Shaping a minibinder to a bacterial globin

A glycine sits in a loop on our target, a globin from Phenylobacterium sp., with a valine on one side and a run of charged residues on the other. This loop and the helices nearby form the site for a 71-residue minibinder built from two helices.

Target sequence: MNSQAILDSLELVADRCEDPAPQVYERLFARYPETEALFVGDKRGAARGQMLRQATETLLDYLGPNIYAANFLKAELRNHDDIGVPGEIFPRFYQAMAEAFADILGEDWTPDMQGAWNDLTAQVEQIVQGEPQTI

Starting binder: NYWRGFSREEKIREAEEYLEQVEILAEDLENHPGEYSPEGRINLLAWIRYFLKVVEDIEEALEEQEREEAQ

A model of the two together, with the target as the first chain:
């Protein structure tokens, strides 16, 4: 996976967009309407904001030292079952992030960024489905 | 407990972040109850319960770290 392309996309988005959360959730809900029910009580956005923050910090750990990211993603699967959301919410979340970022960056969204985000989403999907990691 | 990989300062910061979100959700439930359907209220309580479980896991990891450092 091309970690630098993901990091570059995050840096560019931060330069152009003060808060990408509305666009990320717009993409998530448009592609996966069933996920909107997860936030039916979250009118002020506290749960949405915290979830995006957690997903981003976990992504940064996964791309770097990978101290906790795989175990965190497995634990979030169990906790989301308590709220009634399918276990594949995280790969869908990272997919929505990539789609929002591609829209924000426009011509600056590169094929390397697209490929790296696709690889990330696939790796996260393997983690949440319980497939063995080859580490 | 995946929080073991965090530093002490990171664990404390994360616990405080989750507790802040619990406060926001609980105040909304108490001060604006008529704005929620029964389903919405159940969802809000589920988020509160989820965040509190995260705080409990962090507290357990902090206690374990303190025991290990006291050896």
């Amino acid at each position: 996976m091309n970690s630098q392309a993901i990091l570059d996309s995050l840096e560019l988005v931060a330069d152009r967009c003060e808060d990408p959360a509305p666009q990320v959730y717009e993409r998530l809900f448009a592609r996966y309407p069933e996920t909107e029910a997860l936030f039916v009580g979250d009118k002020r956005g506290a749960a949405r904001g915290q979830m995006l923050r957690q997903a981003t910090e976990t992504l940064l750990d996964y791309l770097g030292p990978n101290i906790y990211a795989a175990n965190f993603l497995k634990a979030e699967l169990r906790n989301h079952d308590d709220i009634g959301v399918p276990g594949e919410i995280f790969p869908r979340f990272y997919q929505a992030m990539a789609e929002a970022f591609a829209d924000i960056l426009g011509e600056d969204w590169t094929p390397d960024m697209q490929g790296a985000w696709n690889d990330l989403t696939a790796q996260v999907e393997q983690i949440v489905q319980g497939e063995p990691q080859t580490i | 407990n995946y929080w073991r990989g965090f530093s002490r300062e990171e664990k404390i910061r994360e616990a405080e972040e989750y507790l802040e979100q619990v406060e926001i959700l609980a105040e909304d439930l108490e001060n604006h109850p008529g704005e929620y359907s029964p389903e919405g209220r159940i969802n809000l309580l589920a988020w509160i319960r989820y965040f509190l479980k995260v705080v409990e896991d962090i507290e357990e990891a902090l206690e374990e770290q303190e025991r290990e450092e006291a050896q």

Every structure and effect described here comes from a computational prediction of the interface, and none is measured. Each variant is made from the best design so far, the incumbent, and compared with it. Mutations carry forward only when a variant takes its place.

Binder Leu44, in the second helix, only grazes that glycine, target Gly41. Is L44A expected to keep, gain or lose binding? It is predicted to gain a great deal, and becomes the incumbent. Ala44 settles against Gly41, and binder Lys53 picks up a hydrogen bond to target Asn79. The smaller side chain probably lets the helix sit closer to the loop.

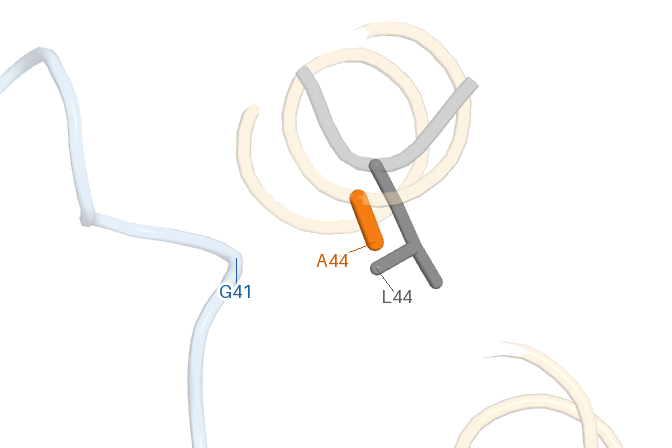
L44A beside target Gly41, with the old side chain in gray, the new one in orange and target residues in blue. Each close-up shows one of several predicted models, with close polar atoms joined by dashes; the text follows the consensus of the predictions, so the two can differ.

Binder Trp47 hydrogen-bonds to the backbone of target Leu38 and lies against target Phe39, Ala47 and Met51, while binder Gly5, Glu39 and Gly40 make glancing contacts. Which way, if any, would G5V, E39L, G40S and W47L move binding? Downward, in the prediction. Val5 and Ser40 reach target Ile67 and Val40, but Leu47 touches only target Asp42 and Ala47. Losing the tryptophan's broad ring and hydrogen bond is a plausible cause, though it is not isolated here.

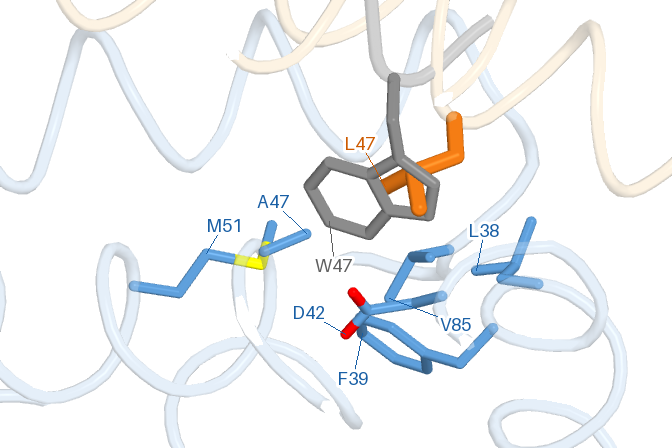
W47L among target Leu38, Phe39, Asp42, Ala47 and Met51.

Binder Tyr36, between the helices, rests on target Gly41 and Lys43. What does Y36E do to complex formation? The complex is predicted to be disfavoured. Glu36 gains a salt bridge to Lys43, but binder Asn43 loses its packing against target Val40 and trades a backbone hydrogen bond from target Gly41 to Ala37. An aromatic ring may seat this region better than a charge pair does.

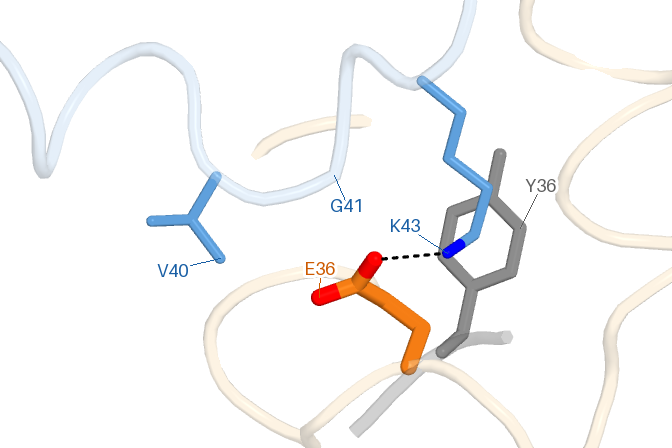
Y36E with target Val40, Gly41 and Lys43.

Binder Glu14 and Glu17 form salt bridges with target Arg53, binder Glu35 pairs with target Arg44, and binder Phe51 covers target Ala47 and Gln50. What is the effect of E14D, E17L, E35R and F51V? Very unfavourable: predicted binding suffers badly. The complex is too uncertain to read contacts from. Disturbing the acids that face arginines while shrinking a packing residue may be too much at once.

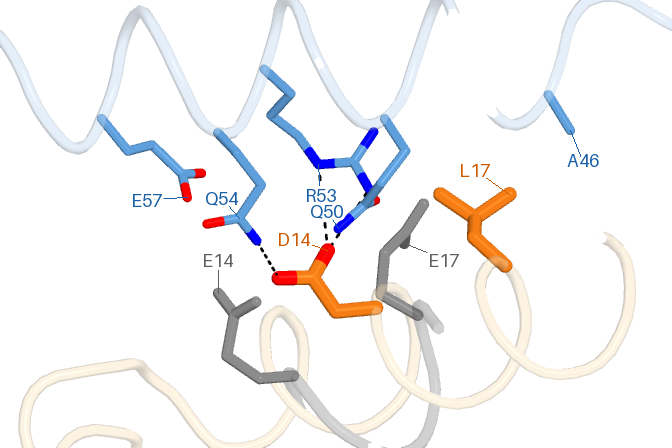
E14D and E17L with target Gln50, Arg53, Gln54 and Glu57.

Binder Arg13 and Arg49 have no steady partners, unlike Glu35 at target Arg44 and Phe51 at target Ala47 and Gln50. Should a variant with R13K, E35D, R49E and F51Y keep, gain or lose binding? It is predicted to lose some. Lys13 pairs with target Glu57 and Tyr51 keeps the old packing, but Asp35 drops its salt bridge. Binder Tyr18, Tyr50 and Lys53 also lose contacts, so the blame is hard to place.

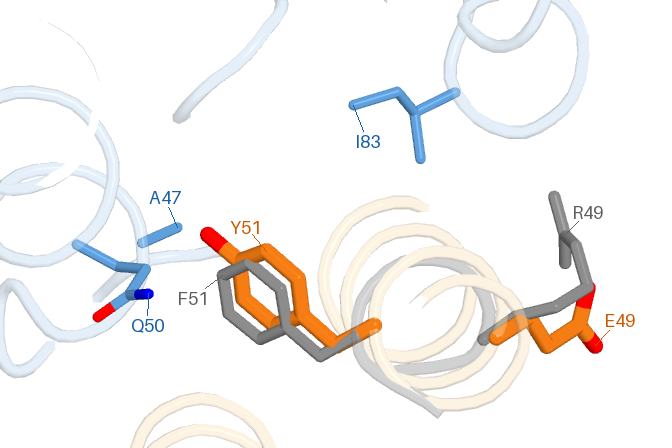
F51Y and R49E with target Ala47, Gln50 and Ile83.

Binder Arg13 lies near target Arg53 without a lasting contact. In what direction would R13E move binding? In neither; predicted binding stays put. Glu13 finds no partner either, which probably explains why reversing the charge matters so little.

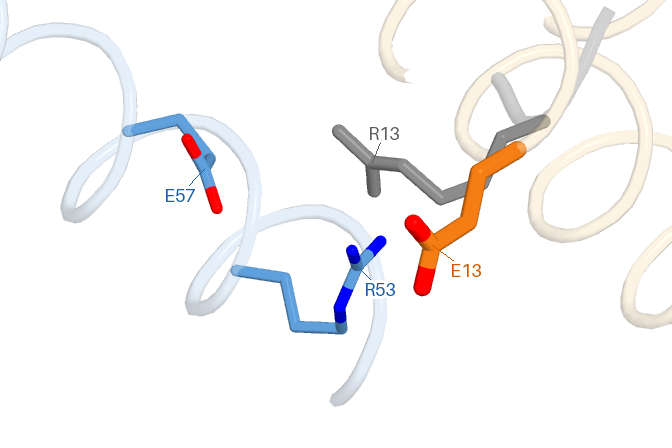
R13E near target Arg53 and Glu57.

E35D alone shortens the binder acid that pairs with target Arg44. How does complex formation respond? It is predicted to be unaffected. Asp35 keeps the salt bridge here, suggesting that either acid serves. The hydrogen bond from binder Lys53 to target Asn79 disappears at no apparent cost.

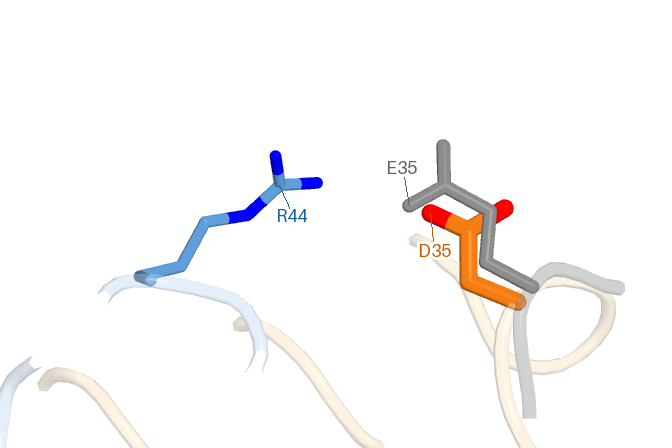
E35D beside target Arg44.

Binder Gln21, in the first helix, lies against target Ala46 and Gln50. How would we characterise Q21F? As strongly unfavourable: modelled binding falls sharply. Phe21 touches the same residues, while binder Tyr18 gains a hydrogen bond to target Gln50 and binder Lys53 loses its own to target Asn79. These contacts do not explain so large a drop; perhaps a rigid ring fits poorly where a flexible amide sat.

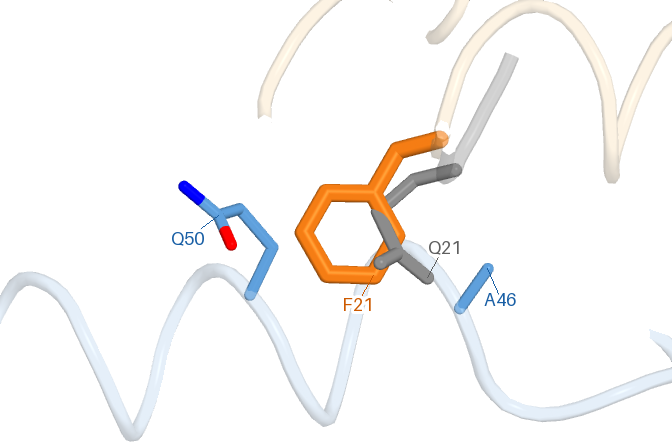
Q21F against target Ala46 and Gln50.

Binder Glu14 pairs with target Arg53 but also sits close to the like charge of target Glu57. Is E14K likely to keep, gain or lose binding? A gain is predicted, and E14K joins L44A in the incumbent. Lys14 forms a salt bridge with Glu57 and a hydrogen bond with target Gln54, and binder Glu17 now hydrogen-bonds to target Gln50. Turning a repulsion into an attraction seems to outweigh giving up Arg53.

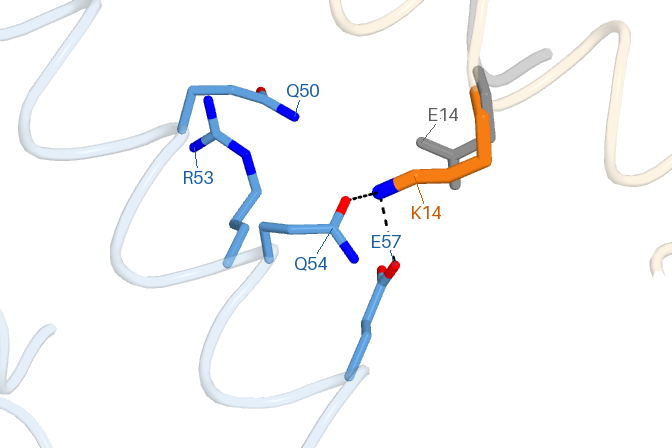
E14K with target Gln50, Arg53, Gln54 and Glu57.

Binder Tyr2 stretches across target Asn71, Phe72 and Ala75. Which way would Y2A shift binding? No real shift is predicted. Ala2 retains only Phe72, but binder Trp3 now meets that ring too and may make up the difference.

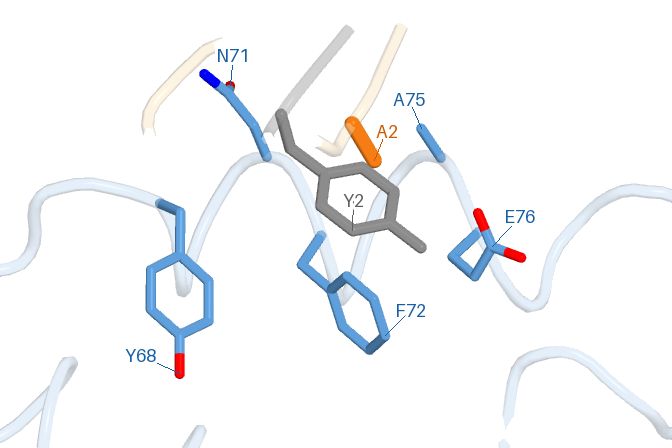
Y2A with target Asn71, Phe72 and Ala75.

Binder Asn43 and Trp47 both hydrogen-bond to the backbone of target Leu38, binder His32 brushes target Arg44, and binder Lys53 pairs with target Asp82. What do H32Q, N43M, W47V and K53H mean for complex formation? It is predicted to be strongly disfavoured, and no reliable arrangement emerges. Methionine and valine side chains cannot donate those hydrogen bonds, a likely problem, although the other mutations may contribute.

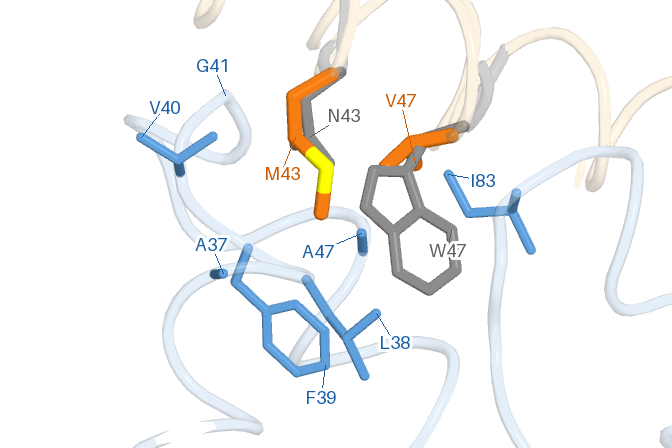
N43M and W47V laid onto the earlier design's pose, near target Leu38, Phe39, Val40 and Gly41.

Binder Tyr2 covers the patch around target Phe72, binder Tyr36 meets target Gly41 and Lys43, and binder Arg41 and Glu56 have no steady contact. What is the effect of Y2A, Y36F, R41A and E56R? Neutral: computed binding is essentially unaltered. Phe36 packs as the tyrosine did, suggesting that the hydroxyl is dispensable, and Ala41 and Arg56 stay off the interface.

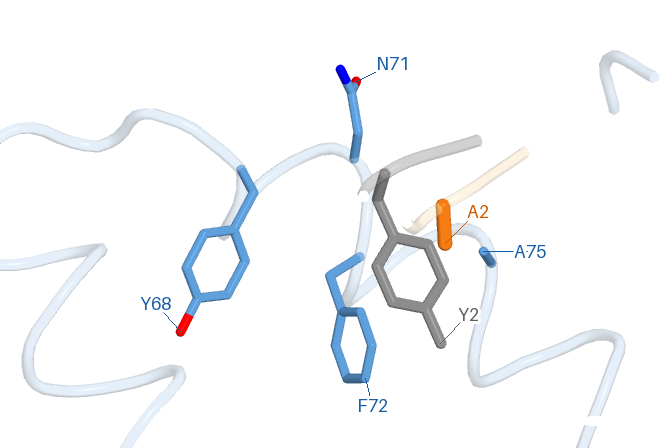
Y2A beside target Tyr68, Asn71, Phe72 and Ala75.

Binder Asn43 hydrogen-bonds to the backbone of target Leu38 and Gly41, whereas binder Glu59 has no regular partner. Would N43D and E59L, together with Y2A and Y36F, keep, gain or lose binding? They are expected to keep it. Asp43 bonds to the backbone of target Val40 and Gly41, so a short polar side chain can apparently hold this loop in more than one way.

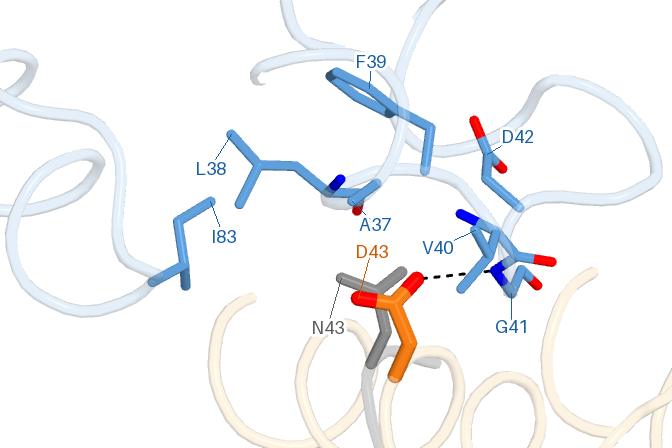
N43D with target Leu38, Val40, Gly41 and Asp42.

Binder Gln21 rests on target Gln50 and binder Glu35 pairs with target Arg44, while target Asp82 is brushed by binder Arg49 and paired with binder Lys53. Where would Q21Y, E35W, R49H and K53N take binding? Steeply downward, by prediction. The salt bridges at positions 35 and 53 vanish, and as Tyr21 lies against target Ala46 and Gln50, binder Glu17 loses its hold on Gln50. Any of these changes could matter.

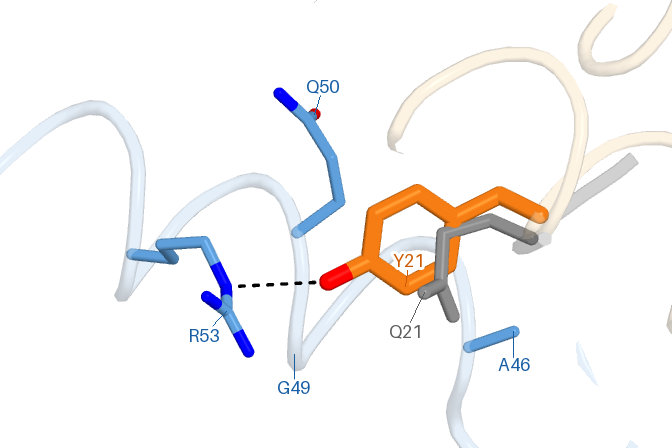
Q21Y with target Ala46, Gly49, Gln50 and Arg53.

Q21Y alone changes just the binder glutamine resting on target Gln50. What happens to complex formation? It is predicted to be strongly disfavoured, so this mutation suffices for a large loss. Tyr21 still touches Gln50, but binder Tyr18 takes over from Glu17 as that residue's hydrogen-bond partner, and binder Trp47 leaves target Met51. Taken with Q21F, this suggests that an aromatic ring here disturbs the surrounding fit.

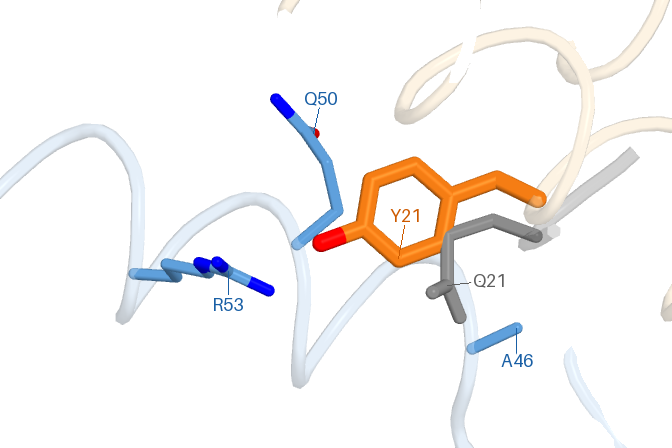
Q21Y with target Ala46, Gln50 and Arg53.

Binder Phe6, Glu17, Asp28 and Ala46 contact target Tyr68, Gln50, Arg44 and Ile83, respectively. How should we describe the effect of F6R, E17Y, D28A and A46E? Very unfavourable: predicted binding drops a long way. Arg6 and Tyr17 hydrogen-bond to target Tyr68 and Arg53, but Ala28 cannot keep the salt bridge to Arg44, and Glu46 puts a charge against nonpolar Ile83. Binder Lys14 also loses its bond to target Gln54, so the cost may well be shared.

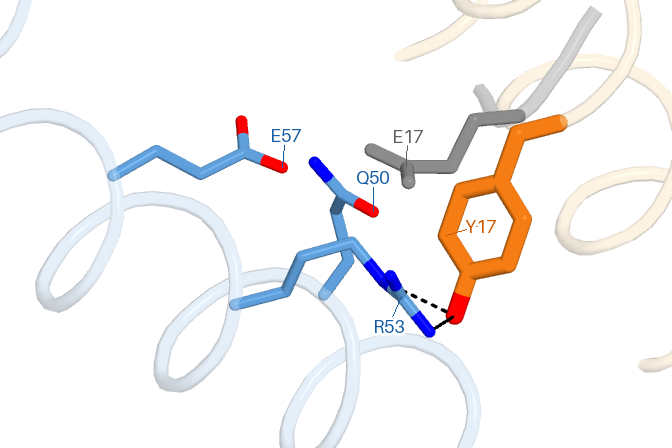
E17Y with target Gln50, Arg53 and Glu57.

Binder Gly5 hardly reaches target Ile67, and binder Ala46 sits against target Ile83. Are G5L and A46L, combined with Y2A and Y36F, expected to keep, gain or lose binding? They are predicted to gain, and all four enter the incumbent. Leu5 spreads over target Ile67, Tyr68 and Asn71, binder Trp3 and Phe6 gather on target Phe72, and Leu46 only skims Ile83. Added nonpolar packing around Leu5 is an appealing explanation, but no variant tests G5L alone.

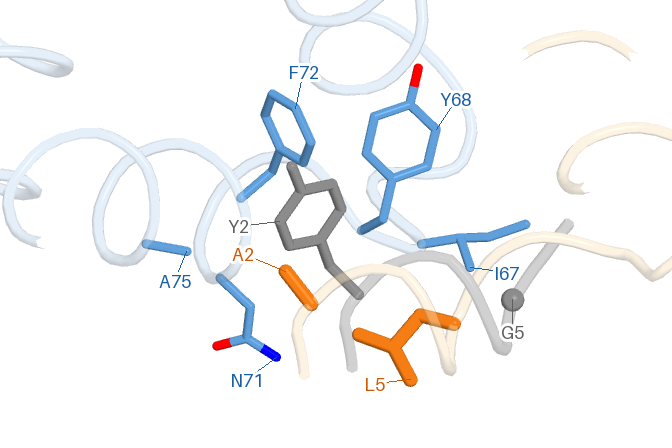
Y2A and G5L with target Ile67, Tyr68, Asn71, Phe72 and Ala75.

This variant is the best design overall. It carries Y2A, G5L, E14K, Y36F, L44A and A46L, and is predicted to bind far better than the starting design.

Final binder: NAWRLFSREEKIRKAEEYLEQVEILAEDLENHPGEFSPEGRINALLWIRYFLKVVEDIEEALEEQEREEAQ

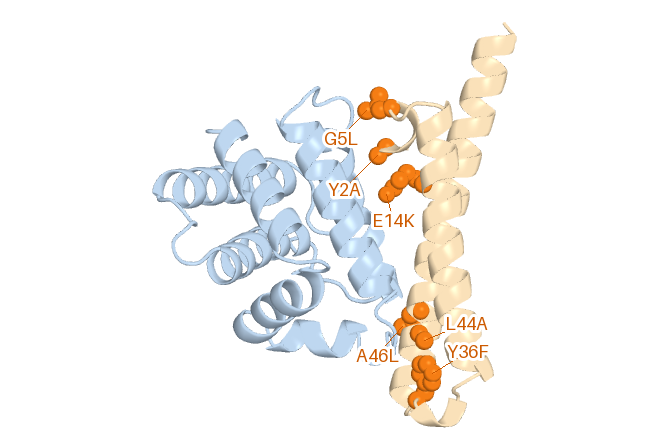
The final complex, with the target in pale blue, the binder in pale orange and side chains that differ from the start as orange spheres.

The predictions favour a binder that fits closely around the target's Gly41 loop. On the binder, that means a small residue at 44, an aromatic ring at 36 and a short polar side chain at 43 to bond with the target backbone. Binder Trp47 looks worth keeping, although it is only ever replaced alongside other mutations. Near the binder's amino terminus, nonpolar side chains at 3, 5 and 6 suit the patch formed by target Ile67, Tyr68 and Phe72.

On the polar part of the site, the predictions favour lysine at binder position 14, facing target Gln54 and Glu57, and retain acids at 28 and 35 for target Arg44. Binder Glu17 and Gln21 suit the surroundings of target Gln50. The changes to avoid on the binder, by the same predictions, are a return to leucine at 44, glutamate at 36, stripping the hydrogen-bonding side chains from 43 and 47, and placing an aromatic ring at 21.